# A nanobody against the strand-and-loop surface of a PaaI family thioesterase

An exposed β-sheet that mixes greasy side chains with acidic ones poses a chemical problem: a binder must cover the hydrophobic patches without leaving the neighbouring carboxylates short of water or hydrogen-bond partners. The site here, on a PaaI family thioesterase from Bacteroidales, was such a surface, with a polar loop alongside. All structures and outcomes below were computed, not measured, and real binding may differ.

Target sequence: MEEKEHIHYDQFAKNSGIKLVEAKNGEAIAKMEIRNMHLNGLNLVHGGALFTLADFTLGAAVNSLGGAHVTMSASIHYVKSAKEGTLIGISKQVSAGRTIATYDVEIRLEATNDLIAIVRGNSFKKS

Starting nanobody: EVQLVESGGGLVQAGGSLRLSCVASGITLLSRFLAWYRQPPGNERDWVATIIRSYAKAADSVKGRFTVSRDNAKNTLYLQMNSLEPEDTATYYCWDTDNKIWGQGTLVTVSS

Predicted complex (target, then binder):
Amino acid sequence: MEEKEHIHYDQFAKNSGIKLVEAKNGEAIAKMEIRNMHLNGLNLVHGGALFTLADFTLGAAVNSLGGAHVTMSASIHYVKSAKEGTLIGISKQVSAGRTIATYDVEIRLEATNDLIAIVRGNSFKKS
Amino acid sequence: EVQLVESGGGLVQAGGSLRLSCVASGITLLSRFLAWYRQPPGNERDWVATIIRSYAKAADSVKGRFTVSRDNAKNTLYLQMNSLEPEDTATYYCWDTDNKIWGQGTLVTVSS
Repeated sequence: MEEKEHIHYDQFAKNSGIKLVEAKNGEAIAKMEIRNMHLNGLNLVHGGALFTLADFTLGAAVNSLGGAHVTMSASIHYVKSAKEGTLIGISKQVSAGRTIATYDVEIRLEATNDLIAIVRGNSFKKS
Repeated sequence: EVQLVESGGGLVQAGGSLRLSCVASGITLLSRFLAWYRQPPGNERDWVATIIRSYAKAADSVKGRFTVSRDNAKNTLYLQMNSLEPEDTATYYCWDTDNKIWGQGTLVTVSS
């Protein structure tokens, strides 16, 4: 799927500082440098920011197969807190049918490779 | 069984270059989180560089001097080290995040 098309649509991801590293063959990697705007009241990365990175990564992965897809459902598990550095979202396709695909996305710290969060999500092909 | 074996370390003068190799067996490197770490004498292991698929990043302390890469056909991870400084002296390890396995390490000594 074409990165330019999704960047024009996803203003929330753009304003969150999420950048696509790669999206091809049904897989994607994205990154987000942690900034003050991402922190919660305990000065830790907000769970919503982690979810946004994961959802962007999932969307980039599935849309690289062609068509337009939306996230239908997703669950996130927060494994470890993070407060600084760069977060990497890494997709792993679990299955992909014509209409529904299932992905795992891991969120990891670039410098330590620590697992910060795991997402399992399902996408639905709109067109 | 997964094994990682580093090589290419040695003694080098400041300003010199070395290329470290990490040969993997028991796994295919293609989609793995792989990293280089180093342990200076008397210190803890520090992150040096990470590679996953097309994404590669080096720590700020070595940015512009060290480059991580891999050759999937040879199942080998590389660390190209240029403009070496005495502070780069350390044992260098490769790390497979998924299996949580370290290599044996290869010593790099940079003399002034």

Residues are numbered sequentially along each chain, without an antibody numbering scheme. At each step, a script mutated the parent sequence, meaning the best design so far.

## CDR1 and CDR2 against the strands

In the first step, binder mutation I52→F was predicted to diminish binding sharply. This CDR2 isoleucine had only grazed target I29, and with phenylalanine there was no reliable model of the complex. The larger ring may have been hard to accommodate in these surroundings, though the contacts did not show why. The mutation was dropped.

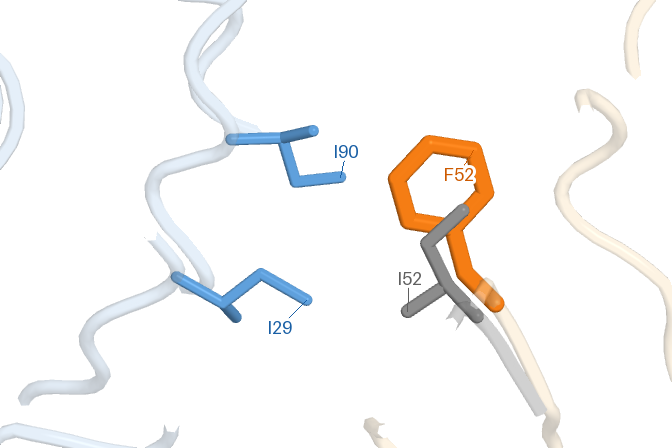
I52→F near target I29 and I90, with the old side chain in gray, the new one in orange and target residues in blue. Only one of the repeated predictions is pictured each time, with dashes for its possible hydrogen bonds; only those that persist from model to model count as bonds in the text.

The pair F33→R/S54→N was predicted to be harmful. In CDR1, F33 had rested against target I90, R108 and N113, while S54 in CDR2 had hydrogen-bonded to target E22. The variant could not be placed with confidence. An arginine near target R108 might have been repelled, but either mutation could have been responsible, and neither was kept.

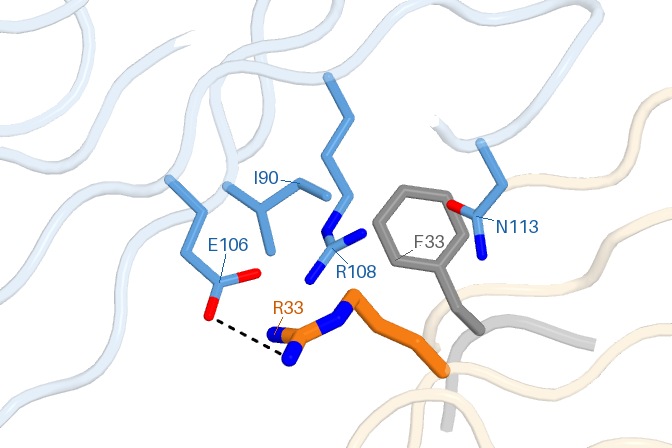
F33→R with target I90, E106, R108 and N113.

F33→I/R53→H was expected to reduce affinity, and the parent sequence stayed. Besides removing the CDR1 ring, it replaced a CDR2 arginine that had lain against target E27 and I29, formed a salt bridge with E27 and hydrogen-bonded to the backbone of target S91. Histidine is shorter and mostly uncharged, so it was probably a poor substitute. With no dependable pose, its effect could not be separated from that of the isoleucine.

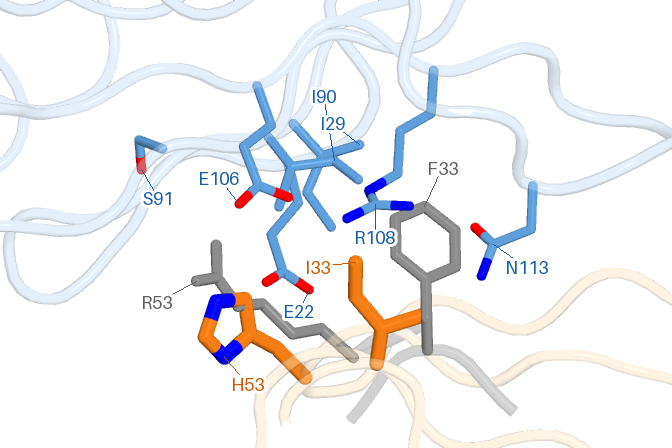
R53→H and F33→I with target E22, I29, I90, S91, R108 and N113.

On its own, R53→V was predicted to destabilize the complex severely. Valine has neither the charge to pair with target E27 nor a side-chain donor for the target S91 backbone, and no convincing pose emerged. Hydrophobic contact with target I29 was apparently only part of the arginine's job, and R53 was retained.

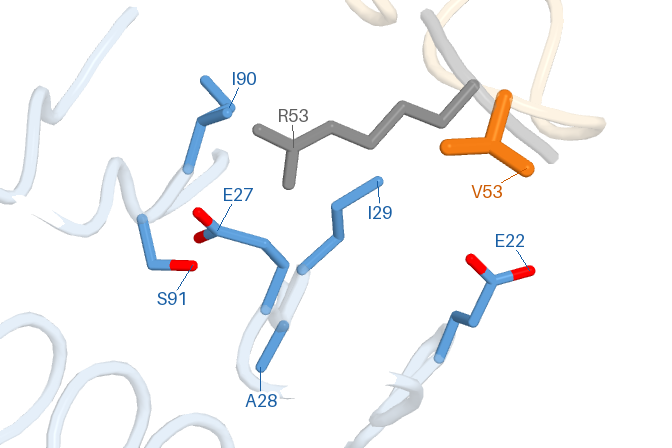
R53→V with target E22, E27, I29 and S91.

## The target loop and the acidic flank of the sheet

Replacing two threonines, T50→I/T97→I, was predicted to diminish binding. T50 in CDR2 had hydrogen-bonded to the backbone of target E110, and T97 in CDR3 had both touched and hydrogen-bonded to target N113. Isoleucine keeps threonine's branched shape but lacks its hydroxyl, so losing either bond to the loop could explain why the variant's placement was uncertain. Both threonines stayed.

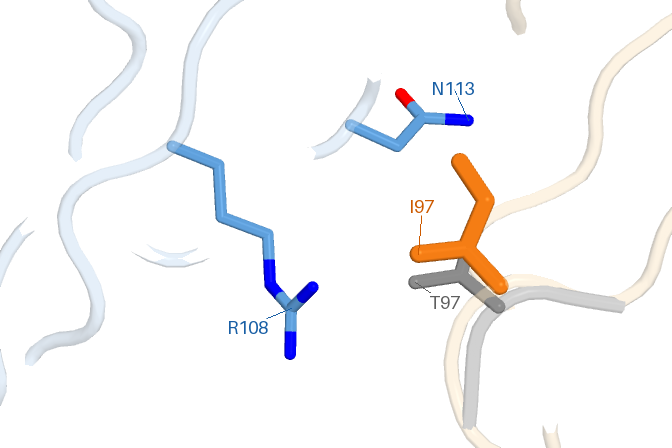
T97→I with target R108 and N113, the variant overlaid on the parent's pose.

R53→F/Y55→V was predicted to be very harmful and was discarded. Y55 in CDR2 had spread across target V21, I29, I88 and E110, also hydrogen-bonding to E110. Valine could hardly cover that area, and phenylalanine could not replace the salt bridge of R53. No trustworthy pose was found, and the loss could not be divided between the two mutations.

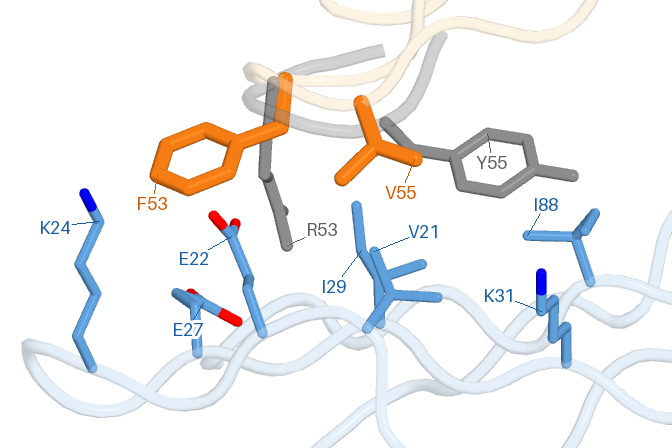
Y55→V and R53→F with target V21, E22, E27, I29 and I88, the variant overlaid on the parent's pose.

T50→D was expected to leave affinity about unchanged. The hydrogen bond to the target E110 backbone disappeared, and the aspartate only brushed target N113, but the nanobody shifted. Framework W47 moved off target E110 and onto T112 and N113, binder R53 gained a salt bridge with target E22, and binder T97 no longer packed against N113. The new contacts seemingly offset the lost ones, and the parent sequence was kept.

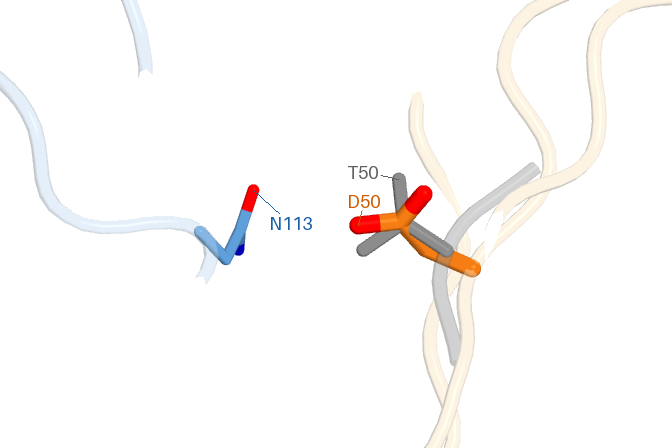
T50→D near target N113, with the old binder overlaid on the new pose.

For R53→A, the prediction was a steep loss of binding. Alanine removed the charge, the hydrogen-bond donors and most of the chain that had lain on target I29, leaving no credible pose. Together with the valine result, this suggested that the edge bearing target E22 and E27 needed a long, positive side chain. The arginine remained.

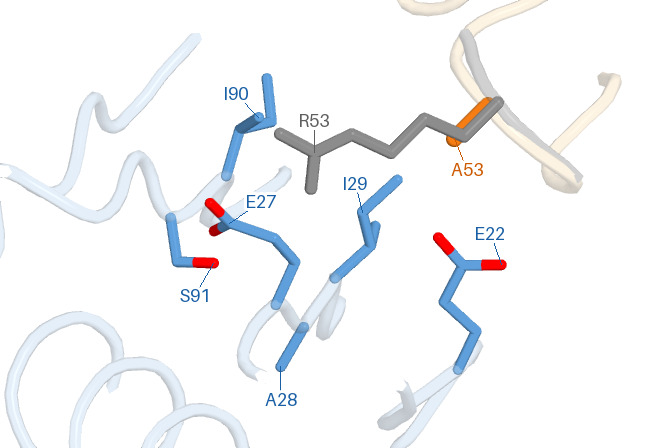
R53→A with target E22, E27, I29 and S91, the variant overlaid on the parent's pose.

S54→Y was predicted to destabilize the complex and was not adopted. Serine had offered target E22 a hydroxyl close to the binder's backbone. Tyrosine carries its hydroxyl much farther out, on a bulky ring, so it may have been unable to make the same bond, although the model was too uncertain to confirm this.

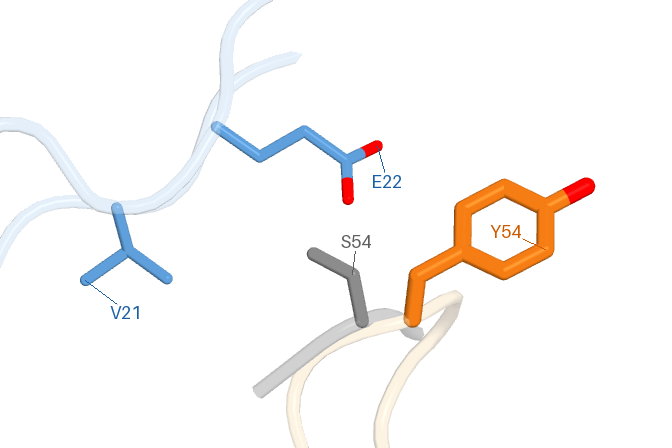
S54→Y beside target V21 and E22.

Affinity was expected to fall with T50→G, which was also rejected. Glycine removed the side chain that had reached the target E110 backbone, and the complex had no well-defined arrangement. Since aspartate had been tolerated without that bond, the position may simply have preferred a small polar side chain. Glycine might also have loosened the binder's strand.

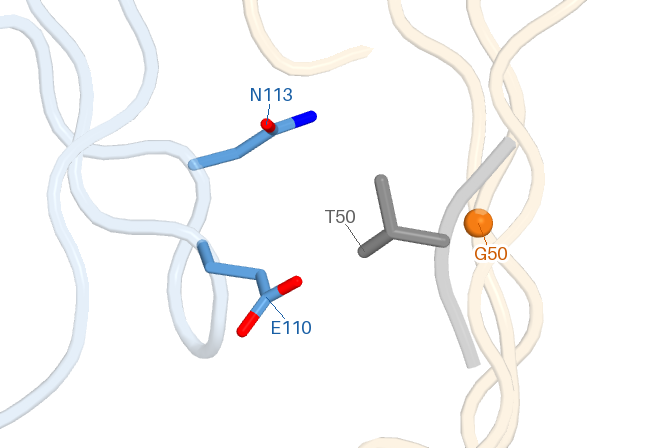
T50→G near target E110 and N113.

F33→Y was predicted to be harmless, but offered no clear gain and was not carried forward. The ring stayed against target R108 and N113, gave up target I90, and gained both packing and a hydrogen bond with target E106. Meanwhile, binder W47 exchanged its contact with target E110 for a hydrogen bond to the target A111 backbone. The outcome looked like an even trade of hydrophobic contact for polar contact.

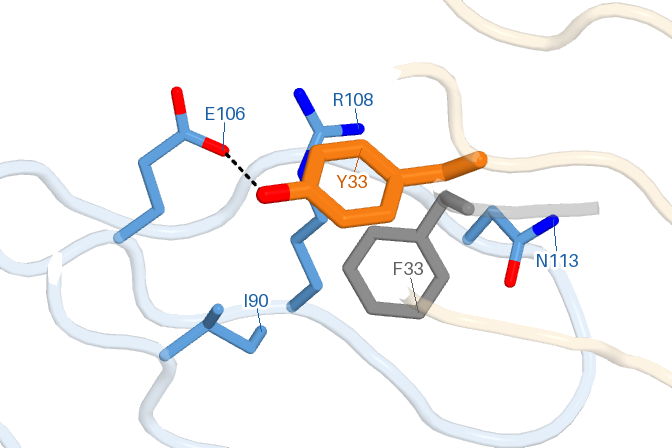
F33→Y with target I90, E106, R108 and N113.

A large drop in affinity was expected from Y55→I/D98→L, so the parent sequence stood. Leucine removed a CDR3 negative charge that had sat near target E106, which in principle should relieve repulsion. Isoleucine, however, lacked the broad ring and hydroxyl with which Y55 had covered target V21, I29 and I88 and bonded to target E110. The tyrosine's loss was the likelier cause, but the mutations were not separated and the pose was unresolved.

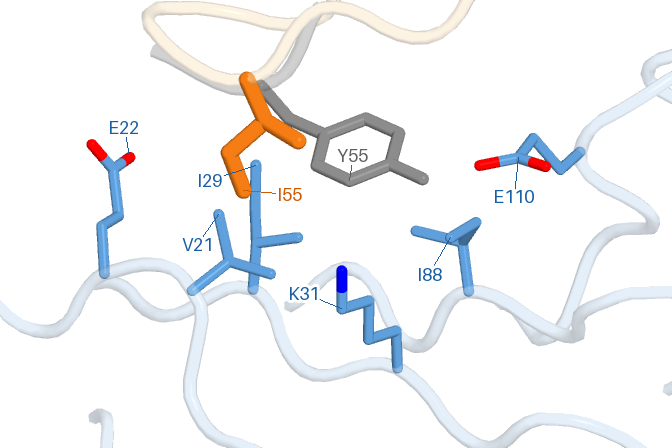
Y55→I with target V21, I29, I88 and E110, the variant overlaid on the parent's pose.

## The isoleucine patch and the rim of the interface

I52→F/K57→S was predicted to boost binding greatly, and this variant became the parent sequence. F52 lay against target I29 and I90, where isoleucine had scarcely reached I29. In the same loop, S57 hydrogen-bonded to target E110, against which lysine had only packed. Binder F33 moved from target I90 and R108 to I88, binder R53 lost its bond to the target S91 backbone, and binder D60 came near the like charge of target E33.

Because I52→F alone had been predicted to be very harmful, its effect depended on position 57. The smaller serine may have let CDR2 settle so that the ring fitted the isoleucines. K57→S was never tried alone, so the gain was attributable only to the pair.

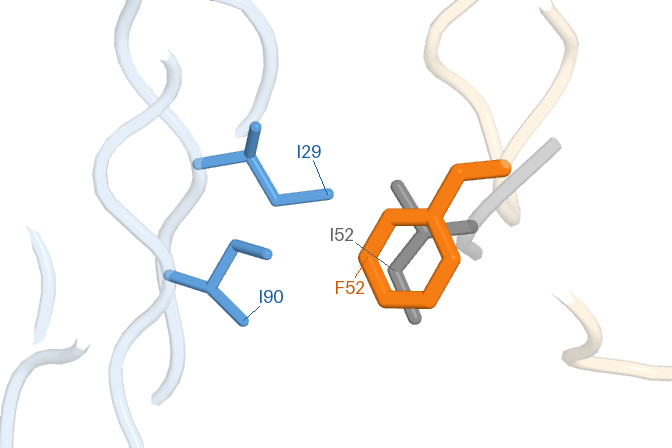
I52→F with target I29 and I90.

N99→D in CDR3 was predicted to be helpful and was carried into the parent sequence. Neither side chain made a lasting contact with the target. Binder D60 no longer sat close to target E33, which may have eased repulsion, but the contacts gave no direct explanation for the gain.

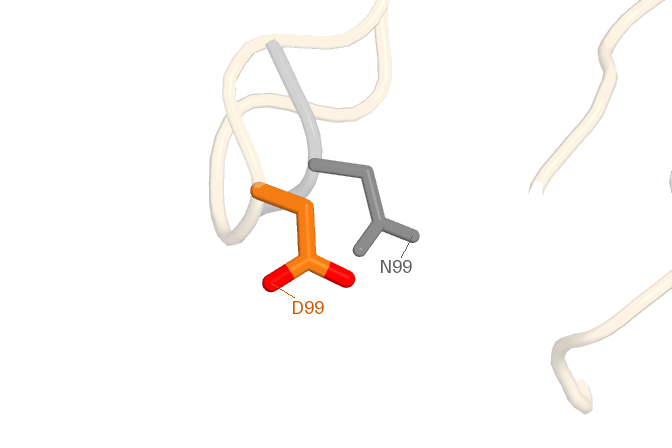
N99→D, with no target residue close enough to be drawn.

L30→S in CDR1 made no appreciable difference to predicted binding and was not kept. Neither leucine nor serine engaged the target steadily. Binder D60 again approached target E33 without an evident penalty, which weakened the idea that this repulsion explained the preceding step.

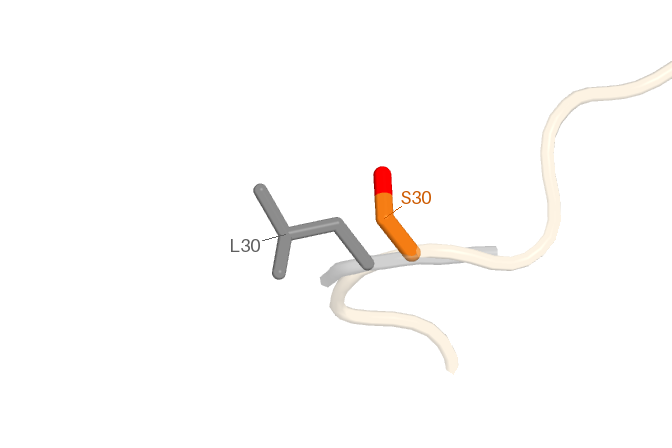
L30→S, with no target residue near enough to show.

D98→E was predicted to be harmless. In the parent sequence of this step, D98 hydrogen-bonded to target N113, whereas the longer glutamate only skimmed it. That bond therefore seemed to contribute little, and with nothing gained, the aspartate stayed.

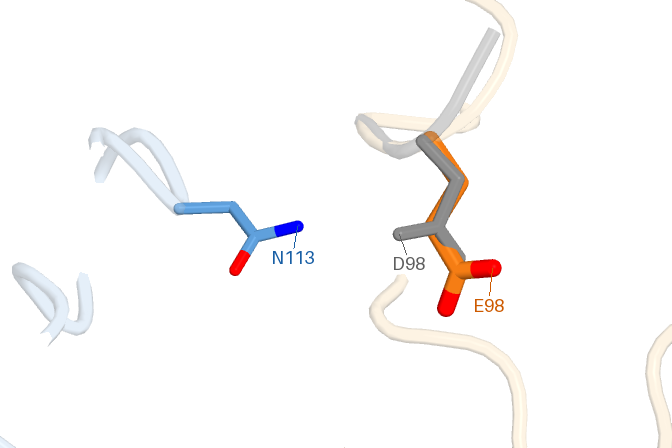
D98→E beside target N113.

With F33→M/D98→E, affinity was expected to hold about level, and the parent sequence was retained. F33 had rested on target I88, E110 and N113, while methionine kept only N113. Glutamate again barely reached that asparagine. As D98→E alone had been neutral, position 33 did not appear to require an aromatic ring in this background.

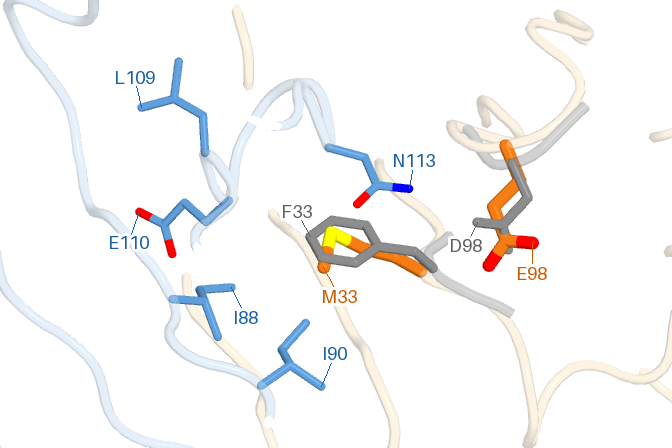
F33→M and D98→E with target I88, I90, E110 and N113.

## The complex as a whole

The best design carried I52→F/K57→S/N99→D. It was predicted to bind far better than the starting nanobody, and its interface was modelled with confidence.

Final nanobody: EVQLVESGGGLVQAGGSLRLSCVASGITLLSRFLAWYRQPPGNERDWVATIFRSYASAADSVKGRFTVSRDNAKNTLYLQMNSLEPEDTATYYCWDTDDKIWGQGTLVTVSS

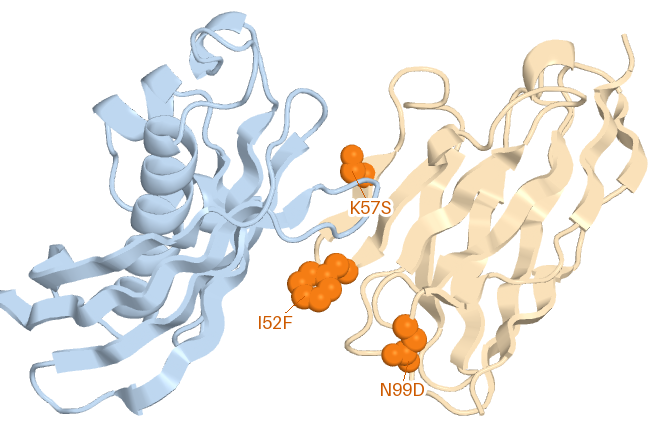
The whole final complex, with the target in pale blue, the binder in pale orange and side chains that differ from the start as orange spheres.

The predictions favored a binder that covered the target's hydrophobic strands with CDR2 aromatics and met the bordering glutamates with polar groups. Binder F52 covered target I29 and I90, but was favored only together with S57, which bonded to target E110. Binder Y55 lay across target V21, K31 and I88 and also bonded to E110. At the acidic edge, the preference was for arginine at binder position 53, finally paired with target E22, and a small hydroxyl side chain at position 54.

Along the target loop from E110 to N113, the favored design used binder T50 and T97 for hydrogen bonds, with Y37 bonding to the target A111 backbone and W47 and W95 supplying packing. Binder position 33 accepted phenylalanine, tyrosine or methionine in the backgrounds tried, positions 30 and 98 tolerated the single mutations made there, and aspartate was favored at 99 for unclear reasons.

The predictions argued against removing the charge of binder R53, putting a bulky residue at 54, reducing position 50 to glycine, or introducing F52 while K57 remained. Small aliphatic replacements for Y55 and the loss of both threonine hydroxyls also looked unfavorable, though that evidence came only from paired mutations.